# Side-chain chemistry at the interface of a CoA-transferase subunit and a three-helix minibinder

The target is 3-oxoacid CoA-transferase subunit A from unclassified Peribacillus, possibly one domain of it: MIQKKYESAAKAIADLQDGATLLVGGFGGSGLPSHLVGALTKQGAKDLTVVSNNIGAVRDGVAALISNDQVRKIICSFPVGPHANELIQRIKNGSIKLEIVPQGTLAERIRAGGAGVPAFYTPTAAHTELGEGKETRMFKEGLHLLEHAIKGDYAFIKAQRADRWGNLVYHKTQRNFNPVMATAAQITIAEVDEIVEVGEIDPETIVTPSVYVHRLVKLEAKCDRRVLVNE

The starting binder is an 80-residue minibinder: MYSRAALAAYFEEAAEKFFDKFVEELKKKKLSIAKIVVNAESEFREELKKVKDYYDEDDYEELLNEYIYKFSSKIMERLF

The predicted pose of the binder on its target:
């Protein structure tokens, strides 16, 4: 019987080592795998390369790893925002290297990584400062940049529901970067609100097939205080 | 204390000024794009701090967060 459930986020990431490349799902703080990230801040692996769309949107996302001095490199489309001060300082002093990637290109580089496609041409940013120094090619539709796939050693994913095989269903707008990142890592770890038996998820609603998901962590529900205070 | 509308007008003017500076820094190409982006954000934040004491604390913090997000979005849109 296949069982991918781990007892805790800490156990699910226990083998993550220094220097790992980590894909972190979410968009603007929505769909953020905050329990896995929180466990990683305690676990303390250093020199991480972190791939995530937004940095500094919330305090307890990738910004927490940066504040804890665990990050060597960031690949993202939004490195700024209300909670980005720690990243800003580390880029200015040189302790973190930043690669800025347009949002659509970031998603496509990750998708290419999941599909085994090593590189592709895109017109995005071809005529901008981001295109300077990159390999280019002229197509009928215009100038294109050569972009390379992104793959992770780990992907941290937030989903709503899983079966015990690891089929995933997402909650609406929290879907965002989570599905594409789930396909693009050697070890994909999903934190979920609920784990159900195989067959209990409507197959038409499955967004991430179980083949991509290696570890599951069920989030603990907070106690309903109204029930507790009736006494 | 000056009004929330006056604070918003000042933040808007500062955003335009520092956005124009950001565009000029991109054209000069003397720093990496990463440094130009973080310098723009940092310098904008420092400008907004100059008026903190003249306004209601809750108004200031709310508008600060709003305008940092808007400015960040604008510079990233220009870059892309």
């Amino acid at each position: 019987m296949i069982q991918k459930k781990y007892e805790s986020a800490a156990k699910a990431i226990a083998d993550l080592q220094d220097g790992a490349t980590l894909l972190v799902g979410g968009f603007g703080g929505s769909g953020l795998p905050s329990h896995l990230v929180g466990a990683l801040t305690k676990q303390g692996a250093k020199d991480l390369t972190v791939v995530s769309n937004n940095i500094g949107a919330v305090r307890d996302g990738v910004a927490a790893l940066i504040s804890n001095d665990q990050v060597r490199k960031i690949i993202c489309s939004f490195p700024v925002g209300p909670h980005a001060n720690e990243l800003i300082q580390r880029i200015k002093n040189g302790s973190i290297k930043l690669e800025i990637v347009p949002q659509g290109t970031l998603a496509e580089r990750i998708r290419a990584g999941g599909a085994g496609v090593p590189a592709f041409y895109t017109p995005t940013a071809a005529h901008t400062e981001l295109g300077e120094g990159k390999e280019t090619r002229m197509f009928k539709e215009g100038l294109h940049l050569l972009e390379h796939a992104i793959k992770g050693d780990y992907a941290f994913i937030k989903a709503q529901r899983a079966d015990r095989w690891g089929n995933l269903v997402y909650h609406k707008t929290q879907r965002n970067f989570n599905p594409v990142m789930a396909t693009a890592a050697q070890i994909t770890i999903a934190e979920v609100d609920e784990i159900v038996e195989v067959g209990e998820i409507d197959p038409e609603t499955i967004v991430t097939p179980s083949v991509y998901v290696h570890r599951l962590v069920k989030l603990e529900a907070k106690c309903d205080r109204r029930v507790l205070v009736n006494e | 204390m000056y009004s929330r509308a006056a604070l918003a007008a000042y933040f808007e003017e500062a955003a335009e000024k520092f956005f124009d500076k950001f565009v000029e820094e991109l054209k000069k190409k003397k720093l990496s794009i990463a440094k130009i982006v973080v310098n723009a954000e940092s310098e904008f934040r420092e400008e907004l701090k100059k008026v903190k004491d003249y306004y209601d604390e809750d108004d200031y913090e709310e508008l600060l967060n709003e305008y940092i997000y808007k400015f960040s979005s604008k510079i990233m849109e220009r870059l892309f």

## The site and the starting contacts

The site on the target combines a nonpolar loop (F78 to P82), a helix (A84 to K92), a strand (L98 to V101) and an acidic patch at E129 and E132. Helix 2 of the binder faces the target's helix and strand, helix 3 follows the loop, and K29 and R78 form salt bridges with E132 and E129. Structures and binding effects alike are computed, not measured, and may be mistaken. Each trial is compared with the template, the best design so far.

## Helix 2 and the edge of the target loop

Trial 1 combines the replacements A34E, R45F and M76K. On helix 2, A34 touches the target's L98, and the side chain of R45 hydrogen-bonds to the backbone of G81 and P82. On helix 3, M76 lies against F78, P79 and V80. Predicted affinity falls steeply, and the template stays. E34 reaches L98, E99 and I100 and hydrogen-bonds to the backbone of I100, but F45 only grazes P82, and K76 has only slight contact with S77, F78 and P79. A charged lysine probably suits this nonpolar loop poorly, though the three effects cannot be separated here.

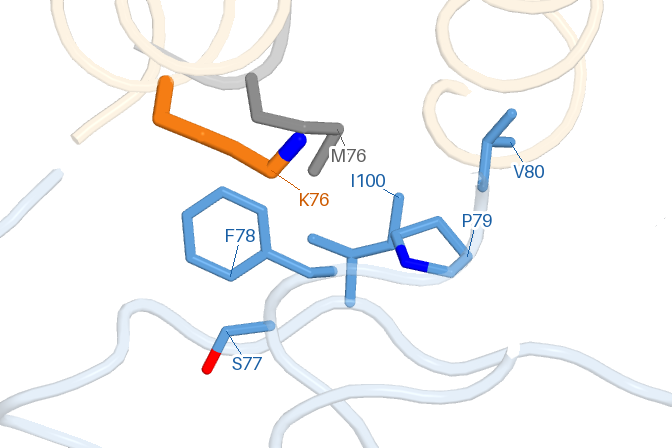
M76K, with the old side chain in gray, the new one in orange and the target's S77, F78, P79, V80 and I100 in blue. Each close-up shows one of several predicted models, with close polar atoms joined by dashes; the text goes by what most predictions agree on, which may be fewer bonds.

Trial 2 makes A34E, E41L and S72G together. A34 touches L98; E41, on helix 2, touches V80 and I88 and hydrogen-bonds to the backbone of G81; S72, on helix 3, touches V80. The combination is computed to be favorable, and all three replacements enter the template. E34 makes the same contacts as in trial 1. L41 keeps V80 and I88 without the hydrogen bond, and G72 just brushes V80. Leucine may simply match its two nonpolar neighbors better than glutamate does, but no single replacement can claim the gain.

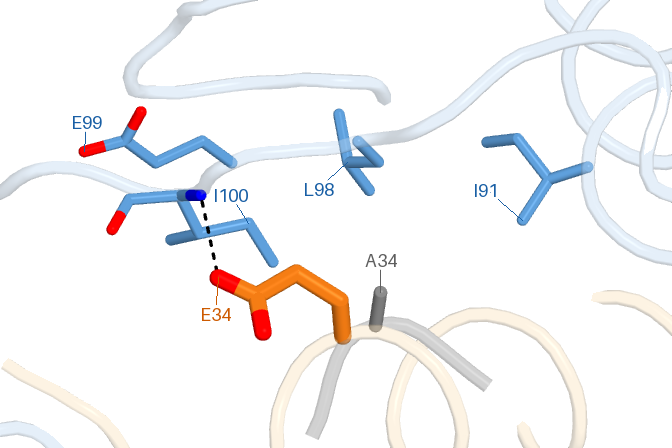
A34E beside the target's I91, L98, E99 and I100.

Trial 3 pairs R45F with N65A. In the new template R45 lies against the target's N85, and N65, on helix 3, touches P82. By the score the pair is inferior, and it is not kept. Neither F45 nor A65 holds a lasting contact with the target, and the binder's F80 loses F78. The lost contact at the loop's edge is a plausible cause, with the two shares unresolved.

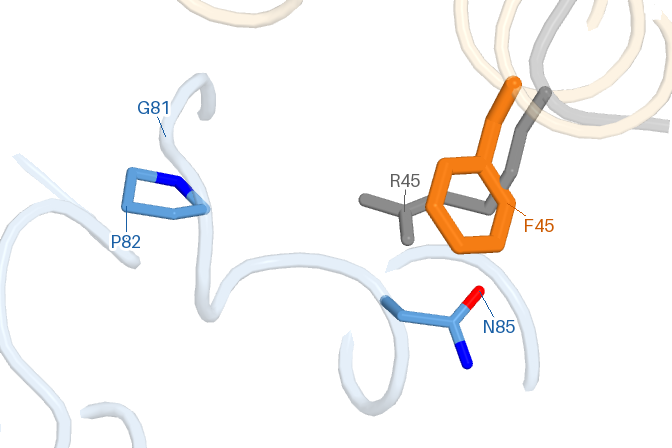
R45F beside the target's G81, P82 and N85.

## Helix 3 along the loop, and V38 across from it

Trial 4 is K70R alone. K70 sits on helix 3 and has no lasting contact with the target. The replacement is computed to be neutral, so the template is unchanged. R70 makes no lasting contact either, and since both side chains are positively charged, there is little reason to expect a difference.

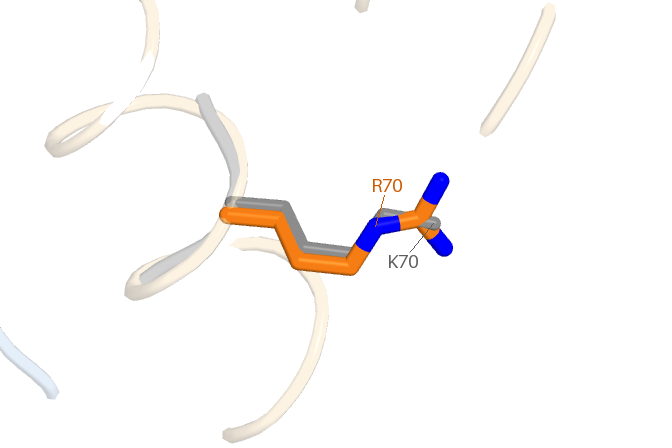
K70R, with no target residue close enough to be drawn.

Trial 5 joins V38L + M76Q. V38, on helix 2, touches the target's I88, I91 and K92, while M76 now lies against F78, P79, V80 and I100. Predicted affinity drops by a large margin, and neither replacement is carried forward. L38 keeps I91 and gains L98, but loses I88 and K92. Q76 keeps only F78, with a side-chain hydrogen bond to the backbone of S77. Polar glutamine is probably a weak substitute for methionine on this nonpolar surface; how much L38 contributes is unknown.

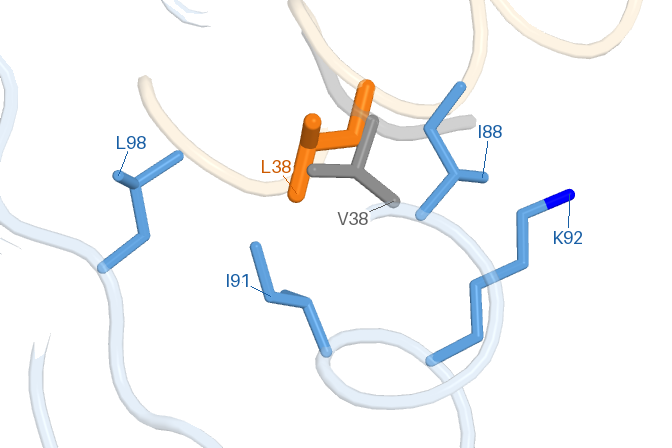
V38L beside the target's I88, I91, K92 and L98.

Trial 6 is G72N alone. G72, on helix 3, has only a slight contact with V80. The replacement is far inferior by the score, and glycine remains. The modelled binder settles differently on the target: N72 lies against F78, K29 no longer packs against E132, and L41 loses I88, even though R45 gains hydrogen bonds to N85 and to the backbone of P82. The likely reason is size, with asparagine too bulky for the space that glycine leaves.

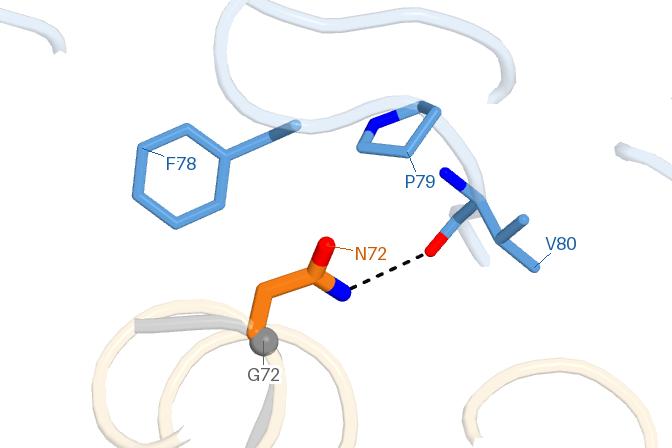
G72N, with the old binder laid onto the new pose, beside the target's F78, P79 and V80.

## The acidic patch and the G81–P82 turn

Trial 7 brings L26Y, I68Y and R78K. L26, on helix 1, touches the target's E129; I68, on helix 3, grazes G81 and P82; R78, near the end of helix 3, forms a salt bridge with E129. Together they are computed to be strongly unfavorable, and the template stands. Y26 still touches E129 and Y68 touches G81, but K78 has no lasting contact. K29 turns its salt bridge from E132 to E129, leaving one charge pair fewer. That loss may explain part of the fall, though the three replacements remain entangled.

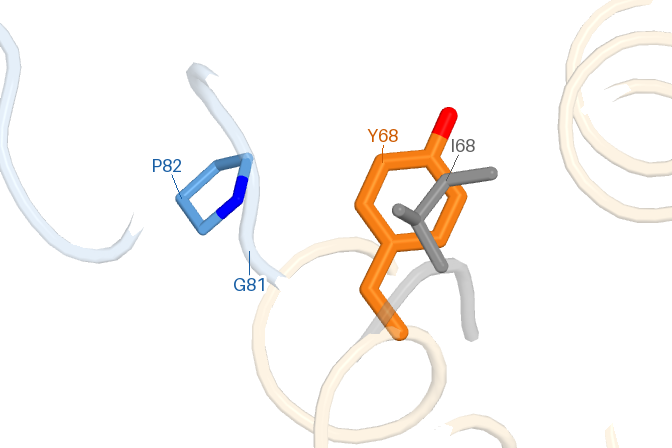
I68Y beside the target's G81 and P82.

Trial 8 combines I68L + Y69M. The two neighbors on helix 3 both make only slight contact: I68 with G81 and P82, Y69 with G81. Predicted affinity rises, and both replacements join the template. L68 now rests on P82, M69 touches A57 and G81, and R45 gains a side-chain hydrogen bond to the backbone of P82. The added nonpolar contact is a likely contributor, but the gain belongs to the pair.

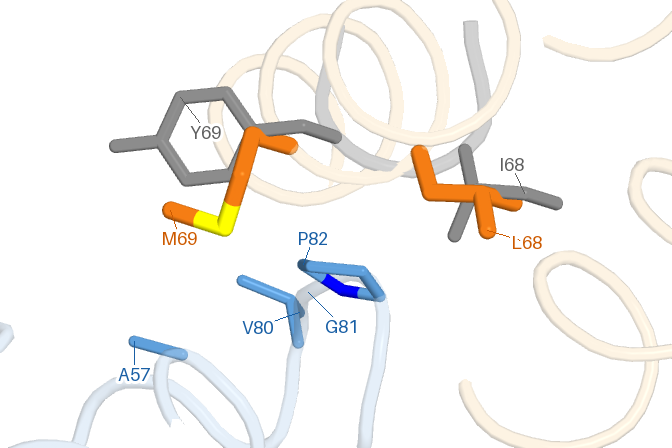
Y69M and I68L beside the target's A57, V80, G81 and P82.

Trial 9 makes K29R, L41E and M76A. K29, in the loop before helix 2, forms a salt bridge with E132; L41 touches V80 and I88; M76 touches F78, P79, V80 and I100. The set is far inferior by the score and is set aside. R29 keeps the salt bridge and E41 keeps both contacts, whereas A76 reaches only F78. Nearby, M69 loses A57 and G81, and L79 loses L130. Alanine is probably too small to cover what methionine covers, although the charge of E41 may also cost something.

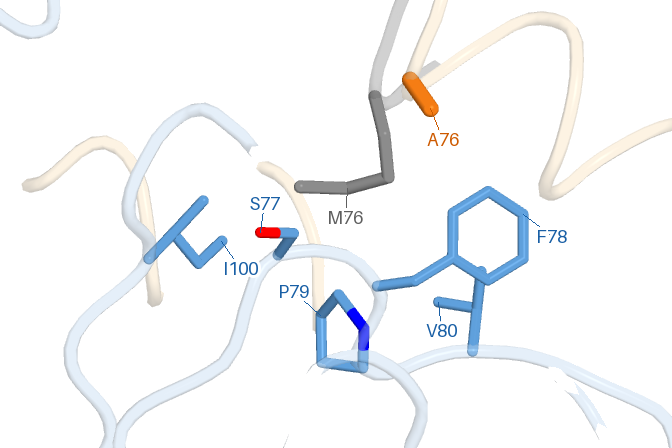
M76A beside the target's S77, F78, P79, V80 and I100.

Trial 10 pairs R45F with M76K. R45 touches N85 and hydrogen-bonds to the backbone of P82; M76 has the same four neighbors as before. Predicted affinity falls heavily, leaving the template as it is. F45 only skims N85, K76 retains F78 alone, and M69 and L79 lose the same contacts as in trial 9. Lysine's charge against nonpolar residues is the likelier problem, but this trial does not divide the blame.

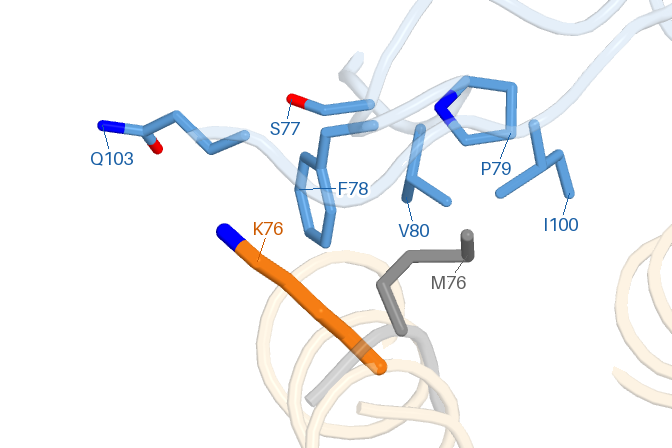
M76K beside the target's S77, F78, P79, V80, I100 and Q103.

Trial 11 joins R45F + M69G. R45 is placed as in trial 10, and M69 touches A57 and G81. The pair is computed to be unfavorable and is dropped. F45 lies against N85, and S42 gains contact with K92, but G69 touches nothing lastingly and L79 loses L130. Glycine has no side chain to cover A57 and G81, which probably matters.

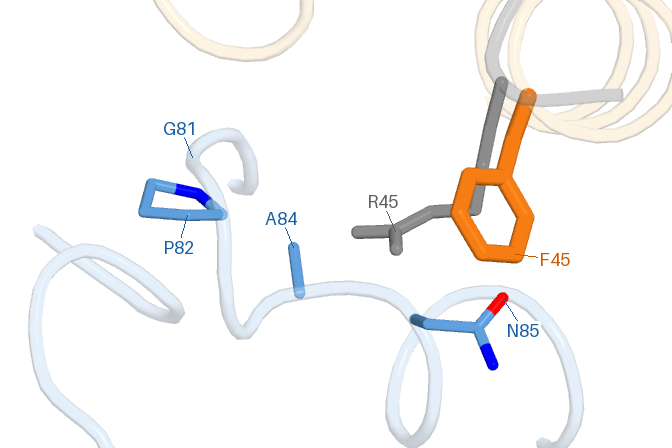
R45F beside the target's G81, P82, A84 and N85.

Trial 12 makes L26Y and M69L. L26 touches E129, and M69 touches A57 and G81. By the score the result is inferior, so leucine and methionine stay at positions 26 and 69. Y26 keeps E129; L69 keeps G81 but not A57. The salt bridges from K29 to E132 and from R78 to E129 both disappear, and V38 loses I88. Loss of the charge pairs is the most likely cost, but which replacement brings it about is unclear.

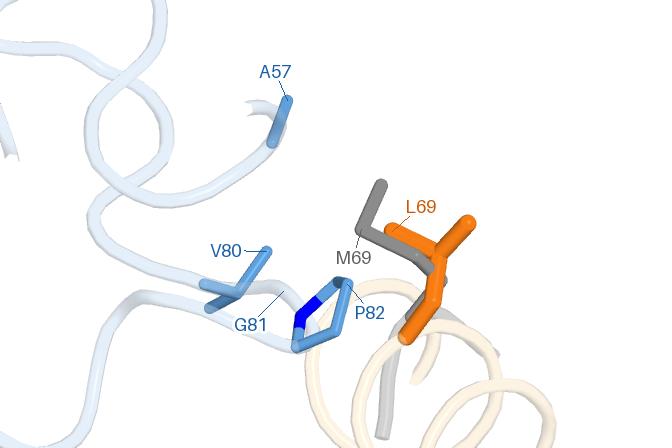
M69L beside the target's A57, V80, G81 and P82.

## Positions 76, 45 and 38 one at a time

Trial 13 is M76K alone, with M76 against F78, P79, V80 and I100. Predicted affinity falls far, and methionine stays. K76 keeps only F78, while R45 loses its hydrogen bond to the backbone of P82 and N65 loses P82. With no other change present, the loss belongs to this replacement, and a charged side chain on a nonpolar surface is the probable reason.

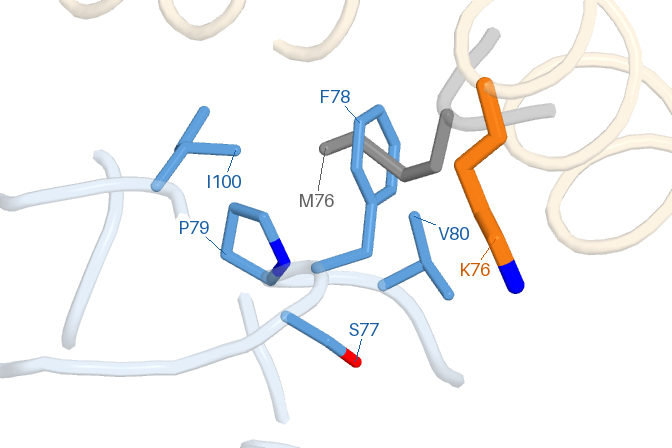
M76K beside the target's S77, F78, P79, V80 and I100.

Trial 14 is R45F alone. R45 touches N85 and hydrogen-bonds to the backbone of P82. The predicted effect is nil, and arginine stays. F45 keeps N85 but not the hydrogen bond, while S42 gains contact with K92; these changes may offset each other. Because trials 10 and 11 start from the same template, their losses now point mainly to M76K and M69G.

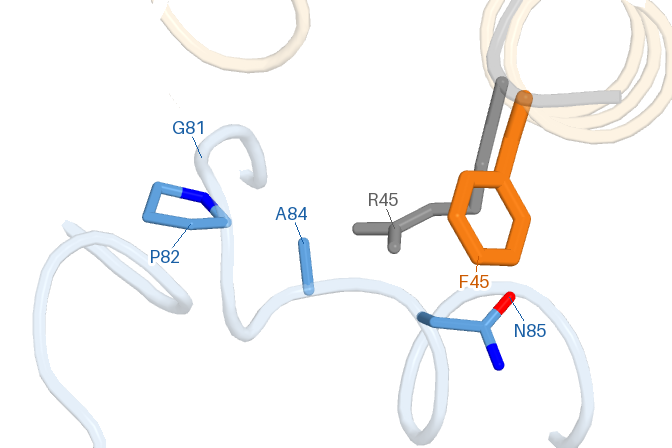
R45F beside the target's G81, P82, A84 and N85.

Trial 15 is V38A alone. V38 touches I88, I91 and K92. The replacement is computed to be favorable, and A38 enters the template. A38 gives up I88 but keeps I91 and K92. K35, also on helix 2, now packs against K92 and hydrogen-bonds to its backbone, and the backbone of L79 hydrogen-bonds to T128. The smaller side chain may let helix 2 fit more comfortably here.

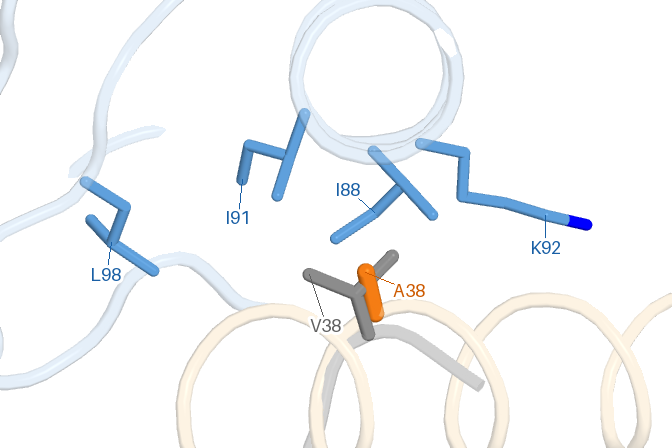
V38A beside the target's I88, I91, K92 and L98.

## The far end of helix 3

Trial 16 is E77M alone. E77, on helix 3, touches F78. The score hardly moves, and glutamate stays. M77 still touches F78, while K35 loses its hydrogen bond to the backbone of K92. The retained contact with F78 fits the lack of change.

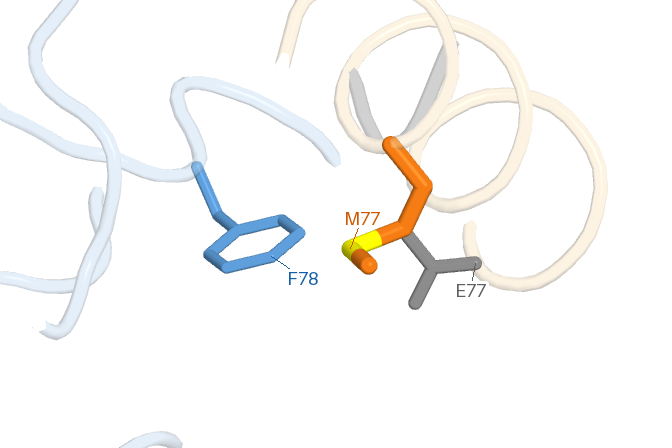
E77M beside the target's F78.

Trial 17 combines R45V + M76F. R45 touches N85 and hydrogen-bonds to the backbone of G81 and P82; M76 touches F78, P79, V80 and I100. Predicted affinity falls, and the pair is not kept. F76 holds all four contacts, and L68 gains V80 and G81. V45, however, has no lasting contact, K35 loses K92 and N65 loses P82. Valine is probably too short to replace arginine, though F76 may share the cost.

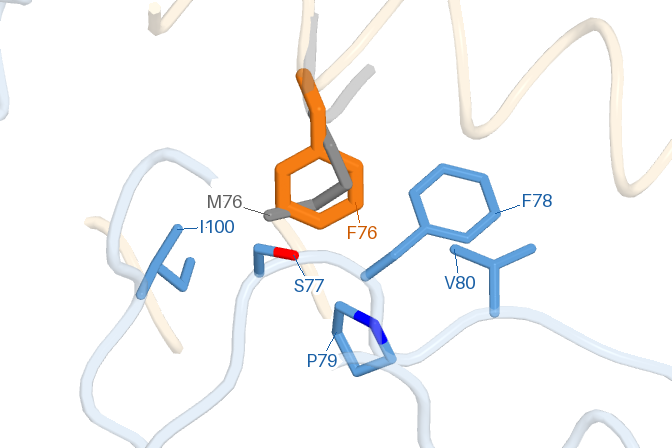
M76F beside the target's S77, F78, P79, V80 and I100.

Trial 18 makes K35Q, M76N and L79Q. K35 packs against K92 and hydrogen-bonds to its backbone; M76 has its usual four neighbors; L79 touches L130, and its backbone hydrogen-bonds to T128. The set is computed to be strongly unfavorable, and the template stands. The modelled placement is too uncertain for new contacts to be read from it. Polar side chains at the nonpolar positions 76 and 79 are a reasonable suspicion, no more.

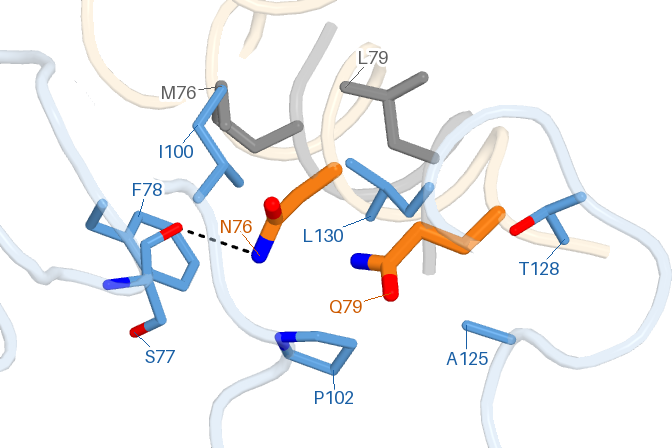
L79Q and M76N beside the target's S77, F78, I100, P102, A125, T128 and L130.

## The final complex

The best design overall is the one reached in trial 15, predicted to bind far better than the start. It carries A34E, V38A, E41L, I68L, Y69M and S72G: MYSRAALAAYFEEAAEKFFDKFVEELKKKKLSIEKIVANALSEFREELKKVKDYYDEDDYEELLNEYLMKFGSKIMERLF

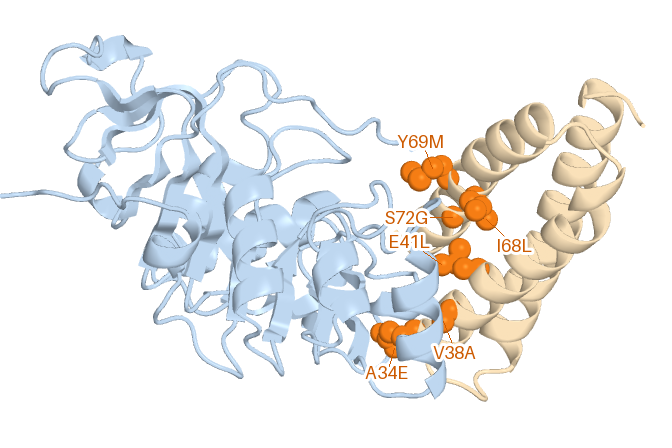
The whole final complex, with the target in pale blue, the binder in pale orange and the side chains that differ from the start as orange spheres.

## What this target wants from a binder

The predictions favor, above all, a long nonpolar side chain at position 76, where M76 covers F78, P79, V80 and I100. Lysine alone is costly there, and glutamine, alanine and asparagine all appear in combinations that fall far. Phenylalanine keeps the contacts, but its own effect is unsettled.

Beside the same loop, position 72 favors glycine over asparagine. Methionine at 69 suits A57 and G81; glycine there is probably harmful, and leucine is unresolved. L68 and M69 are supported as a pair.

On helix 2, a small alanine at 38 is favored against I91 and K92. L41, facing V80 and I88, and E34, near L98 and I100, come with a gain but are never isolated. Position 45 tolerates phenylalanine as well as arginine, while valine is doubtful.

At the acidic patch, positive side chains at 29 and 78 suit E132 and E129, and losing these salt bridges accompanies poorer predictions. The main things to avoid are charge at position 76 and bulk at position 72.